A tyrosine on a helix, beside a largely hydrophobic strand, marked the site chosen on Schistosoma dihydrofolate reductase for a 64-residue minibinder. All structures and binding outcomes here were predicted by computer, not measured.

Target: MEFFKSITTKAHPGLKNAVVMGRVTWESIPESFKPLKDRINIVVSSKLSHAPPCVQIVPNLNAAIDLLYNEEFSSIVDEVFIIGGHRLYEVS

Starting binder: LDDVMRIIIFPLGGGGHYFIFFVFSNRRLKRLAEKAKTPEEAEAILQELKEKAQKFFDAVQDDD

Predicted structure:
């Protein structure tokens, strides 16, 4: 977790990175870690309609990319991390 | 477009577990689209990114 936190948080001065994840990945994160600090949190779900004030919910990945591409985010977002691998943990 | 995005694989120990990240620079994407000669070229750049990101996203979700 420390390396994940470090790599996803590191951005150019004055900017923040965004972290995009599916609902299952989001729900796998312990509540004490949510929202992920110093990062823009975006959750892709067509079912979730309520989230903490610091979390953006979008219905699909295209919407997440469009949100980040808009002028409001395009000037403050450095890198976007789409996170996978939660299910790969469970396979073993 | 390849300069804008990359895939990072982070192994989580010796057991064959790993995180996979699809990472793109939002700033570089915007600049690439601004250099486009036509609105159609700019949209094609964004669409290609969306397609690649969606392919990654589908592969890392619980669809397996």
């Amino acid at each position: 977790m420390e390396f994940f936190k470090s790599i996803t948080t590191k951005a150019h001065p004055g900017l923040k990175n965004a972290v995009v994840m599916g609902r299952v990945t989001w729900e796998s994160i312990p509540e004490s870690f949510k929202p992920l600090k110093d990062r823009i949190n975006i959750v892709v779900s067509s079912k979730l309609s309520h989230a903490p004030p610091c979390v953006q919910i979008v219905p699909n990945l295209n919407a997440a990319i469009d949100l980040l591409y808009n002028e409001e985010f395009s000037s403050i977002v450095d890198e976007v991390f789409i996170i996978g691998g939660h299910r790969l943990y469970e396979v073993s | 477009l390849d300069d804008v995005m990359r895939i990072i694989i982070f192994p989580l120990g010796g057991g064959g577990h790993y995180f996979i990240f699809f990472v793109f620079s939002n700033r570089r994407l915007k600049r690439l689209a601004e250099k486009a000669k036509t609105p159609e070229e700019a949209e094609a750049i964004l669409q290609e990114l969306k397609e690649k990101a969606q392919k990654f996203f589908d592969a890392v979700q619980d669809d397996d």

The binder paired its second strand with target Val80 to Gly84 and set its two helices against target Tyr69 and Leu61. Each candidate made several swaps in the best binder so far, the working design, and replaced it only if predicted to bind better.

## Candidate 1

Asp2 to His, Phe21 to Leu and Asn26 to Met came first. Asp2 had been free, Phe21 had touched target Phe4, Phe81 and Ile83, and Asn26 had hydrogen-bonded to the target's Leu68 backbone. The variant was predicted to bind better and became the working design. Leu21 kept the same partners, while Met26 packed against target Leu68, Tyr69 and Val77, a greasy patch that plausibly suited methionine.

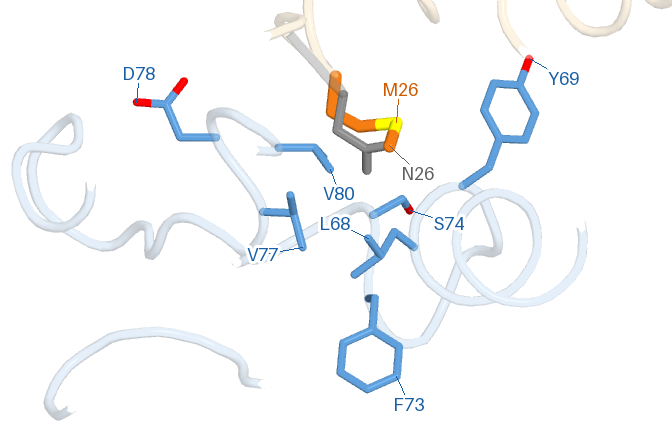
Asn26 to Met near target Leu68, Tyr69 and Val77, with the old side chain gray, the new orange and target residues blue. Dashes in these pictures mark polar contacts in a single prediction; a bond that most other predictions lack is treated as absent in the text.

## Candidate 2

Leu12 to Gly and Thr38 to Ser, both peripheral, accompanied Phe57 to Val. Phe57, on the second helix, had filled a pocket of target Met21, Gly22, Val44, Leu61 and Ile82. Predicted binding stayed level. Of those partners valine reached only Leu61, and the contacts did not explain the tolerance.

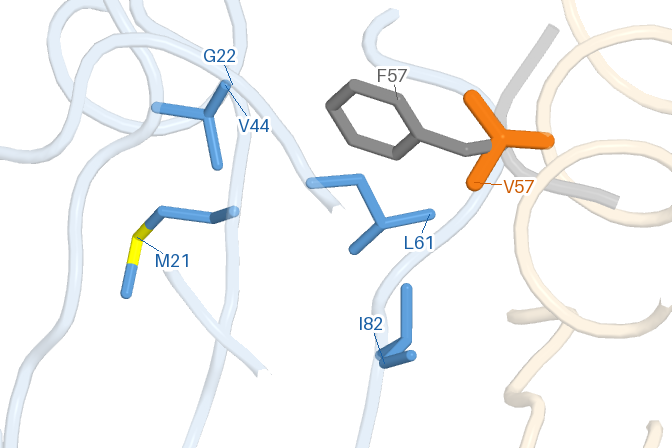
Phe57 to Val beside target Met21, Val44, Leu61 and Ile82.

## Candidate 3

Val23 to Phe, Lys30 to Ser and Lys50 to Ala changed residues touching target Glu79 and Phe81, Tyr69 and Ser74, and Ile65 and Asp66, respectively. The mutant was expected to bind less avidly. Phe23 kept valine's partners, but Lys30's hydrogen bonds and Lys50's salt bridge to target Asp66 vanished, suggesting that the short replacements lacked reach.

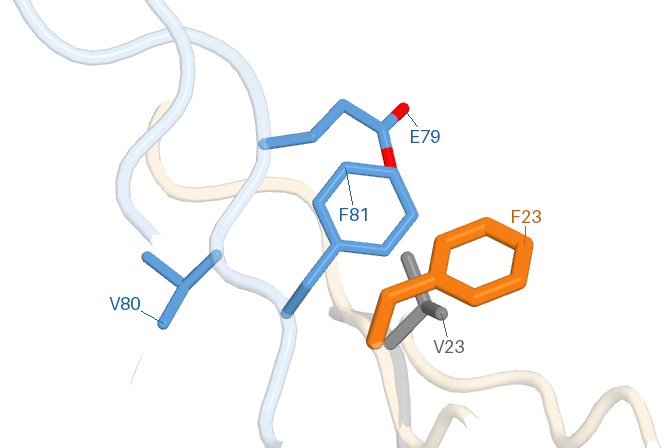
Val23 to Phe beside target Glu79 and Phe81.

## Candidate 4

Phe10 to Ile and Ile20 to Pro joined Gly13 to Pro and Leu32 to Ala. Phe10 had touched target Phe3, Ile20 had made a backbone hydrogen bond with target Gly84, and the others had been free. The variant bound better in the model, and all four swaps were kept. Ile10 shifted to target Phe4 and Ile7, while binder Pro11 took over Phe3. This broader hydrophobic coverage may have outweighed the bond lost at Pro20.

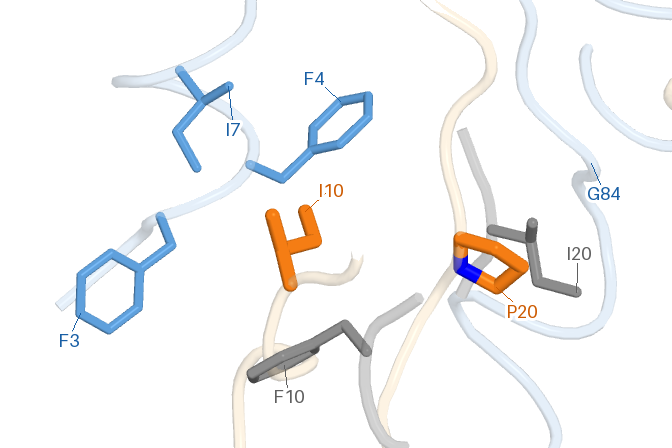
Phe10 to Ile and Ile20 to Pro, with target Phe3, Phe4, Ile7 and Gly84.

## Candidate 5

Phe22 to Leu, Lys30 to Asn and Phe57 to Ala altered the residues on target Ile82, on Tyr69 and in the pocket. Computed binding dropped. Leu22 still held target Ile82, but Asn30 and Ala57 merely grazed the surface. Trimming all three side chains together probably removed too much packing.

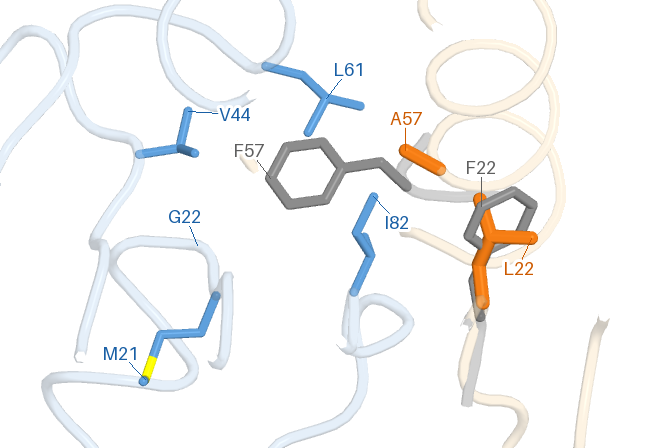
Phe57 to Ala and Phe22 to Leu near target Leu61 and Ile82.

## Candidate 6

Phe22 to Val, Phe24 to Tyr and Met26 to Phe changed residues whose backbones paired with target Ile82, Val80 and Asp78. The mutant was predicted to bind far less avidly. The pairing survived and Tyr24 even added target Ile65, so contacts gave no clear explanation. A hydroxyl among hydrophobic neighbours, or valine's smaller volume, may have been costly.

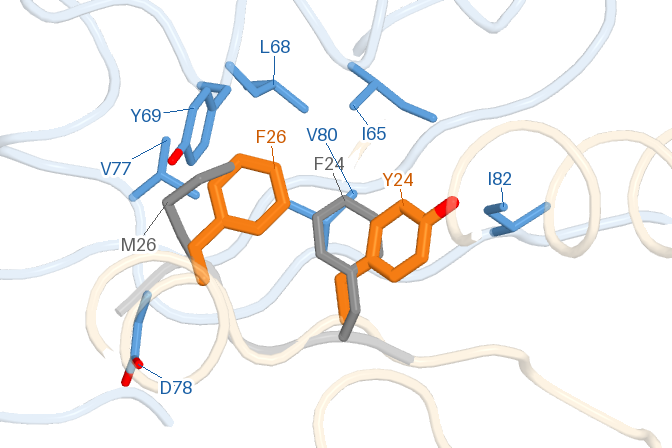
Met26 to Phe and Phe24 to Tyr near target Ile65, Tyr69 and Val80.

## Candidate 7

Ile10 to Pro, Phe19 to Val and Lys30 to Ala replaced side chains lying on target Phe4 and Ile7, Ile83 to Leu88, and Tyr69 and Ser74, respectively. The variant was modelled as binding worse. Pro10 and Ala30 lost steady contact, Val19 kept only target Leu88, and binder Arg6 lost its salt bridge to target Glu79. Proline may also have disturbed the first strand.

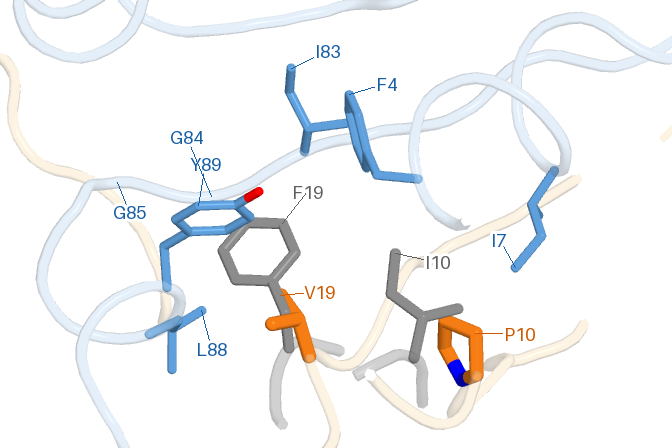
Phe19 to Val and Ile10 to Pro, with target Phe4, Ile7, Ile83 and Leu88.

## Candidate 8

Phe57 to Arg, in the pocket, came with Gln61 to Asn and Asp62 to Thr. Gln61 had hydrogen-bonded to target Gly22, Thr25 and Ile83, whereas Asp62 had only brushed the surface. Predicted binding held steady. Arg57 touched just target Leu61 and Asn61 lost the bonds, so these contacts appeared dispensable in this combination.

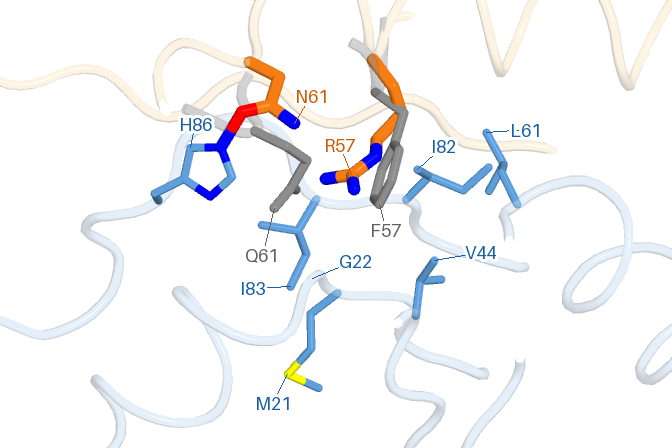
Phe57 to Arg and Gln61 to Asn near target Gly22, Leu61 and Ile83.

## Candidate 9

The swaps were Pro11 to Tyr, His17 to Arg, Ala53 to Glu and Phe56 to Asp. Pro11 had rested on target Phe3, His17 had been marginal, and Ala53 and Phe56 had faced target Ile82. The mutant was expected to bind far less avidly, and no reliable bound structure emerged. Two carboxylates beside a hydrophobic side chain offered one possible cause.

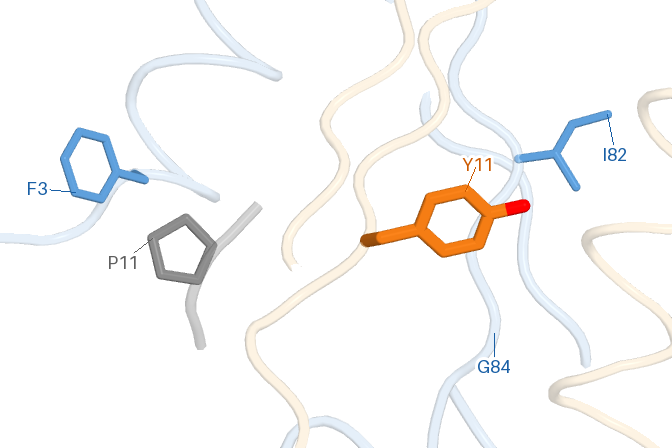
Pro11 to Tyr, laid onto the earlier design's pose, with target Phe3, Ile82 and Gly84.

## Candidate 10

Leu12 to Ala and Pro13 to His, at the fringe, accompanied Met26 to Pro on the target's Tyr69 patch and Phe57 to Trp in the pocket. The variant was predicted to bind about as well. Trp57 kept all of phenylalanine's partners, suggesting room for a larger ring. Pro26 lost target Leu68, Tyr69 and the Asp78 backbone bond, perhaps compensating by reaching Val80.

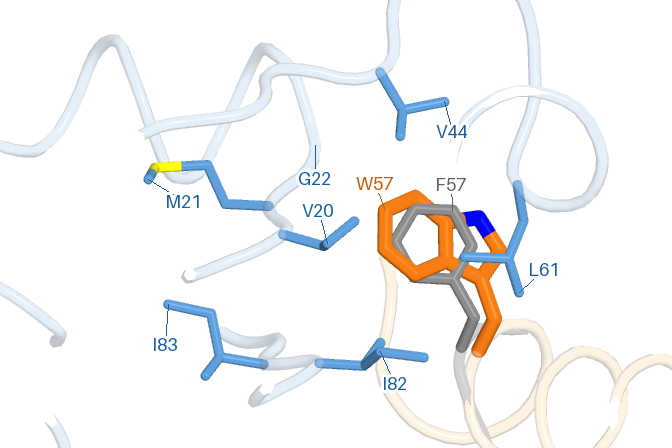
Phe57 to Trp among target Met21, Val44, Leu61 and Ile82.

## Candidate 11

Lys30 to Met came with Gln54 to Ala and Asp62 to Gln. Lys30 had packed against and hydrogen-bonded to target Tyr69 and Ser74, Gln54 had touched target Leu61, and Asp62 had been marginal. Modelled binding stayed level. Met30 kept the packing without the bonds, implying that length mattered more than charge here.

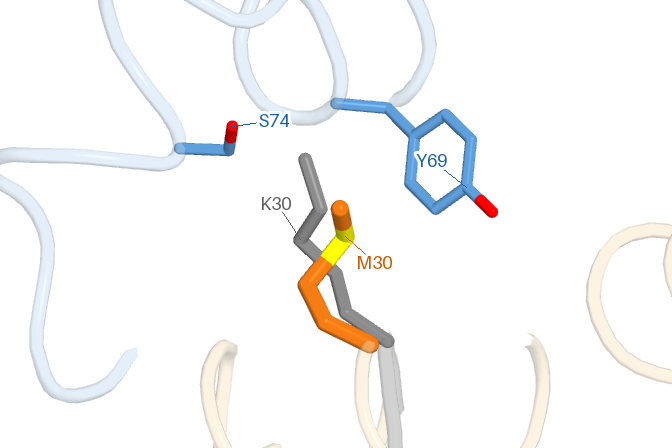
Lys30 to Met beside target Tyr69 and Ser74.

## Candidate 12

Ala33 to Ile and Leu46 to Met flanked target Tyr69, which alanine had barely reached and leucine had packed against. Gln61 to Glu changed the residue bonded to target Gly22, Thr25 and Ile83. The mutant was expected to bind more avidly and became the working design. Ile33 and Met46 both packed on the tyrosine, and enclosing its ring more fully probably helped. Glu61 kept only the bond to target Thr25, while resting on Gly22.

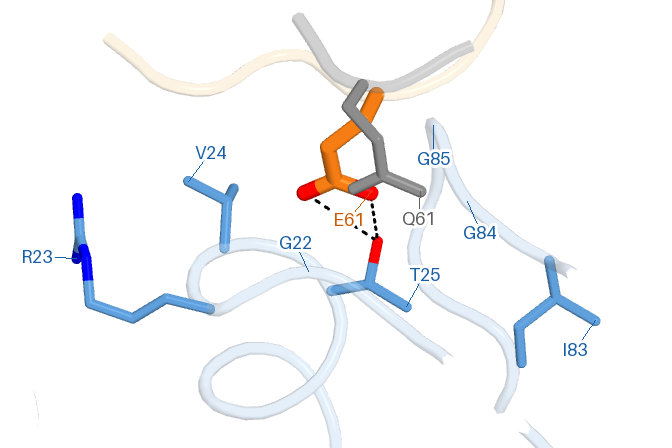
Gln61 to Glu near target Gly22, Thr25 and Ile83.

## Candidate 13

Phe57 to Val returned to the pocket, now with Gly15 to Pro and Asp64 to Gln at positions with little or no contact. The variant bound worse in the prediction. Val57 scarcely reached target Leu61 and Ile82, and binder Phe56 also lost Ile82. Since valine had been tolerated earlier, any cost apparently depended on the surrounding sequence.

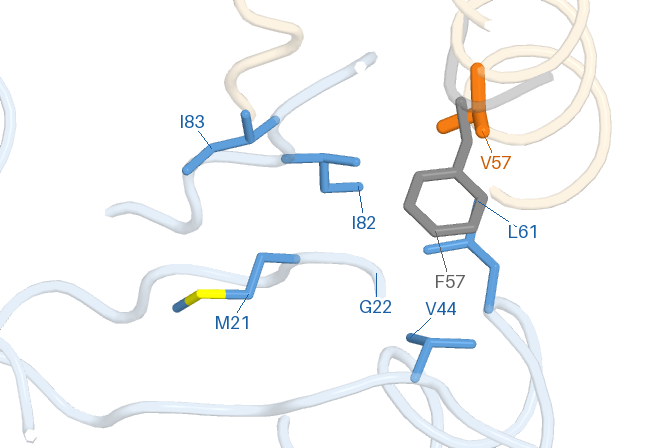
Phe57 to Val near target Val44, Leu61 and Ile82.

## Candidate 14

Asp3 to His, Arg27 to Lys and Asp64 to Gln changed a free residue and two that had grazed target Asp78 and Arg23. Computed binding was essentially unchanged. Gln64 settled against target Arg23 and Val24, but contacts from a chain end likely counted for little.

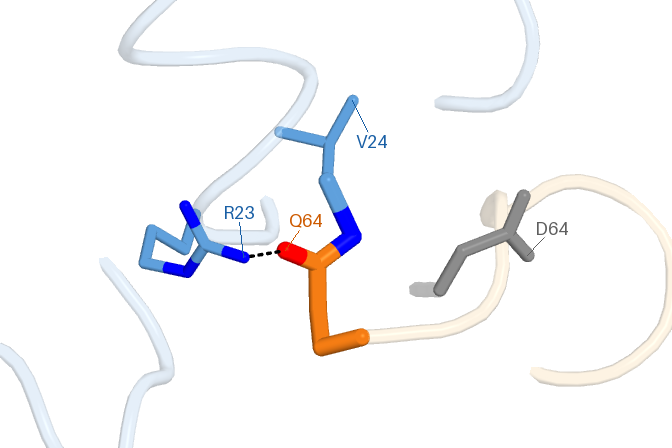
Asp64 to Gln beside target Arg23 and Val24.

## Candidate 15

Pro13 to Gly, Leu21 to Phe and Glu61 to Gln restored the starting residues. Pro13 had touched target Val91, Leu21 target Phe4, Phe81 and Ile83, and Glu61 target Gly22 and Thr25. The mutant was predicted to bind less avidly. Phe21 missed target Phe81, and binder Ile10 and Phe19 lost target Phe4, hinting that the ring crowded this cluster.

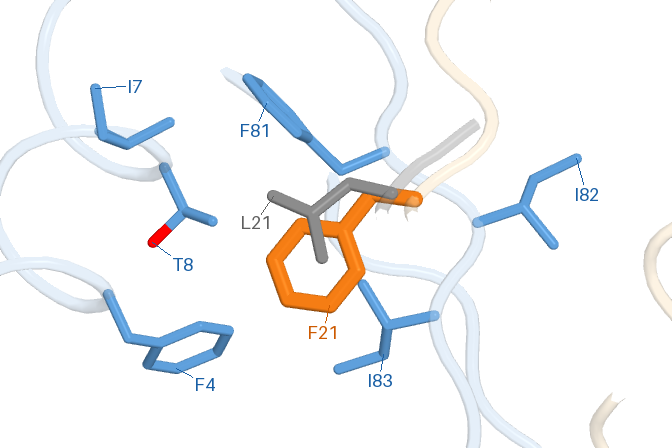
Leu21 to Phe among target Phe4, Phe81 and Ile83.

## Candidate 16

Leu21 to Asn, Phe22 to Trp and Ile33 to Ala altered residues on the target's Phe4 cluster, Ile82 and Tyr69. The variant was modelled as binding far worse. Asn21 lost target Phe4, Ala33 nearly left Tyr69, and although Trp22 held target Ile82, binder Phe57 lost it. A polar amide and an oversized ring probably fitted this hydrophobic centre poorly.

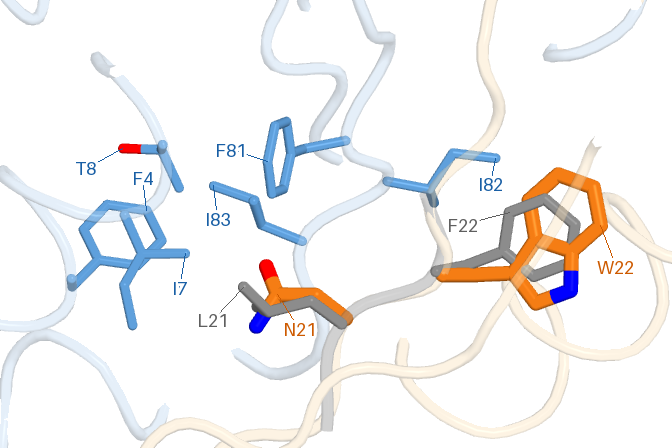
Leu21 to Asn and Phe22 to Trp, with target Phe4, Phe81, Ile82 and Ile83.

## Candidate 17

Gln54 to Leu, Phe56 to Ile and Phe57 to Met changed the residues on target Leu61, on Ile82 and in the pocket. Predicted binding dropped. Leu54 kept its partner and Met57 still occupied the pocket, but Ile56 only skimmed target Ile82, making the missing ring at 56 a plausible cause.

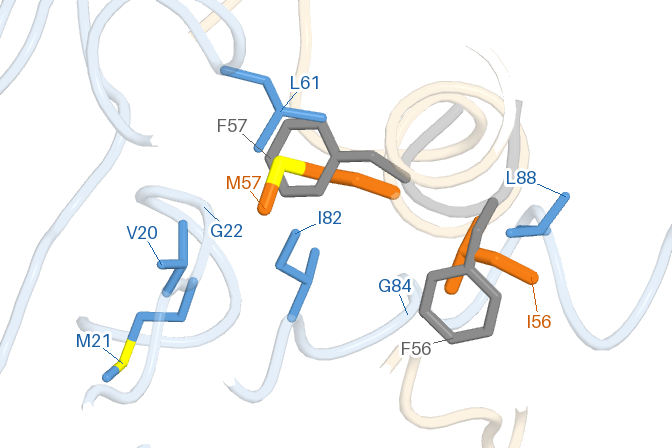
Phe57 to Met and Phe56 to Ile near target Met21, Leu61 and Ile82.

## Candidate 18

Lys30 to Arg, Phe56 to Ala and Phe57 to Tyr replaced residues on target Tyr69, on Ile82 and in the pocket. The mutant was expected to bind less avidly. Arg30 kept lysine's partners and Tyr57 lost only target Met21, whereas Ala56 lost contact entirely, again pointing to position 56.

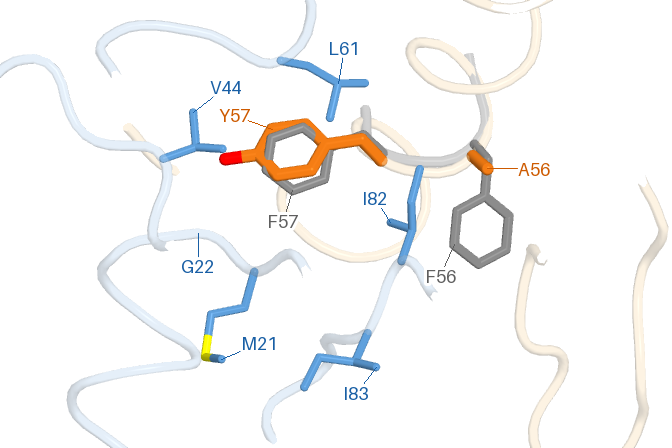
Phe57 to Tyr and Phe56 to Ala near target Met21, Val44 and Ile82.

## The resulting design

The best design was candidate 12, which also carried the swaps of candidates 1 and 4. It was predicted to bind far better than the start, with a confidently modelled interface.

Final binder: LHDVMRIIIIPLPGGGHYFPLFVFSMRRLKRAIEKAKTPEEAEAIMQELKEKAQKFFDAVEDDD

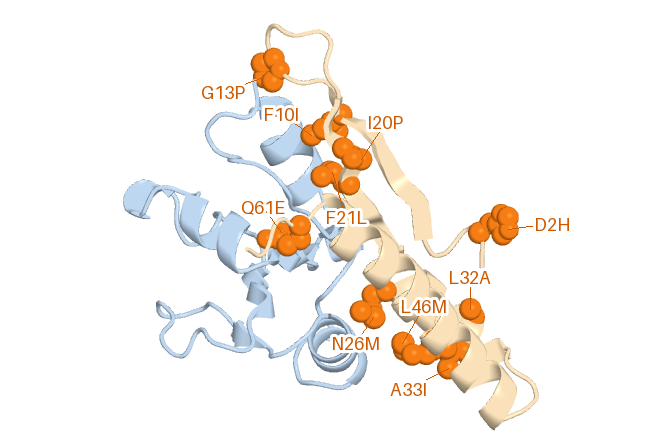
The final complex, with the target pale blue, the binder pale orange and side chains differing from the start as orange spheres.

Because swaps came in groups, lessons about single positions remained inferences. The predictions favored a binder strand paired with target Val80 and Ile82, carrying phenylalanines at 22 and 24, with Ile10, Phe19 and Leu21 covering target Phe4. They also favored surrounding target Tyr69 with Met26, Leu29, Ile33, Met46 and a long side chain at 30. On the second helix, the favored arrangement set Lys50 against target Asp66, Phe56 on target Ile82, and Phe or Trp at 57 in the pocket, although that position sometimes tolerated poorer filling.

The predictions disfavored combinations that replaced Phe22 or Phe56, shortened residue 30, or put polar or charged groups at binder positions 21, 24, 53 and 56, facing the target's hydrophobic surface.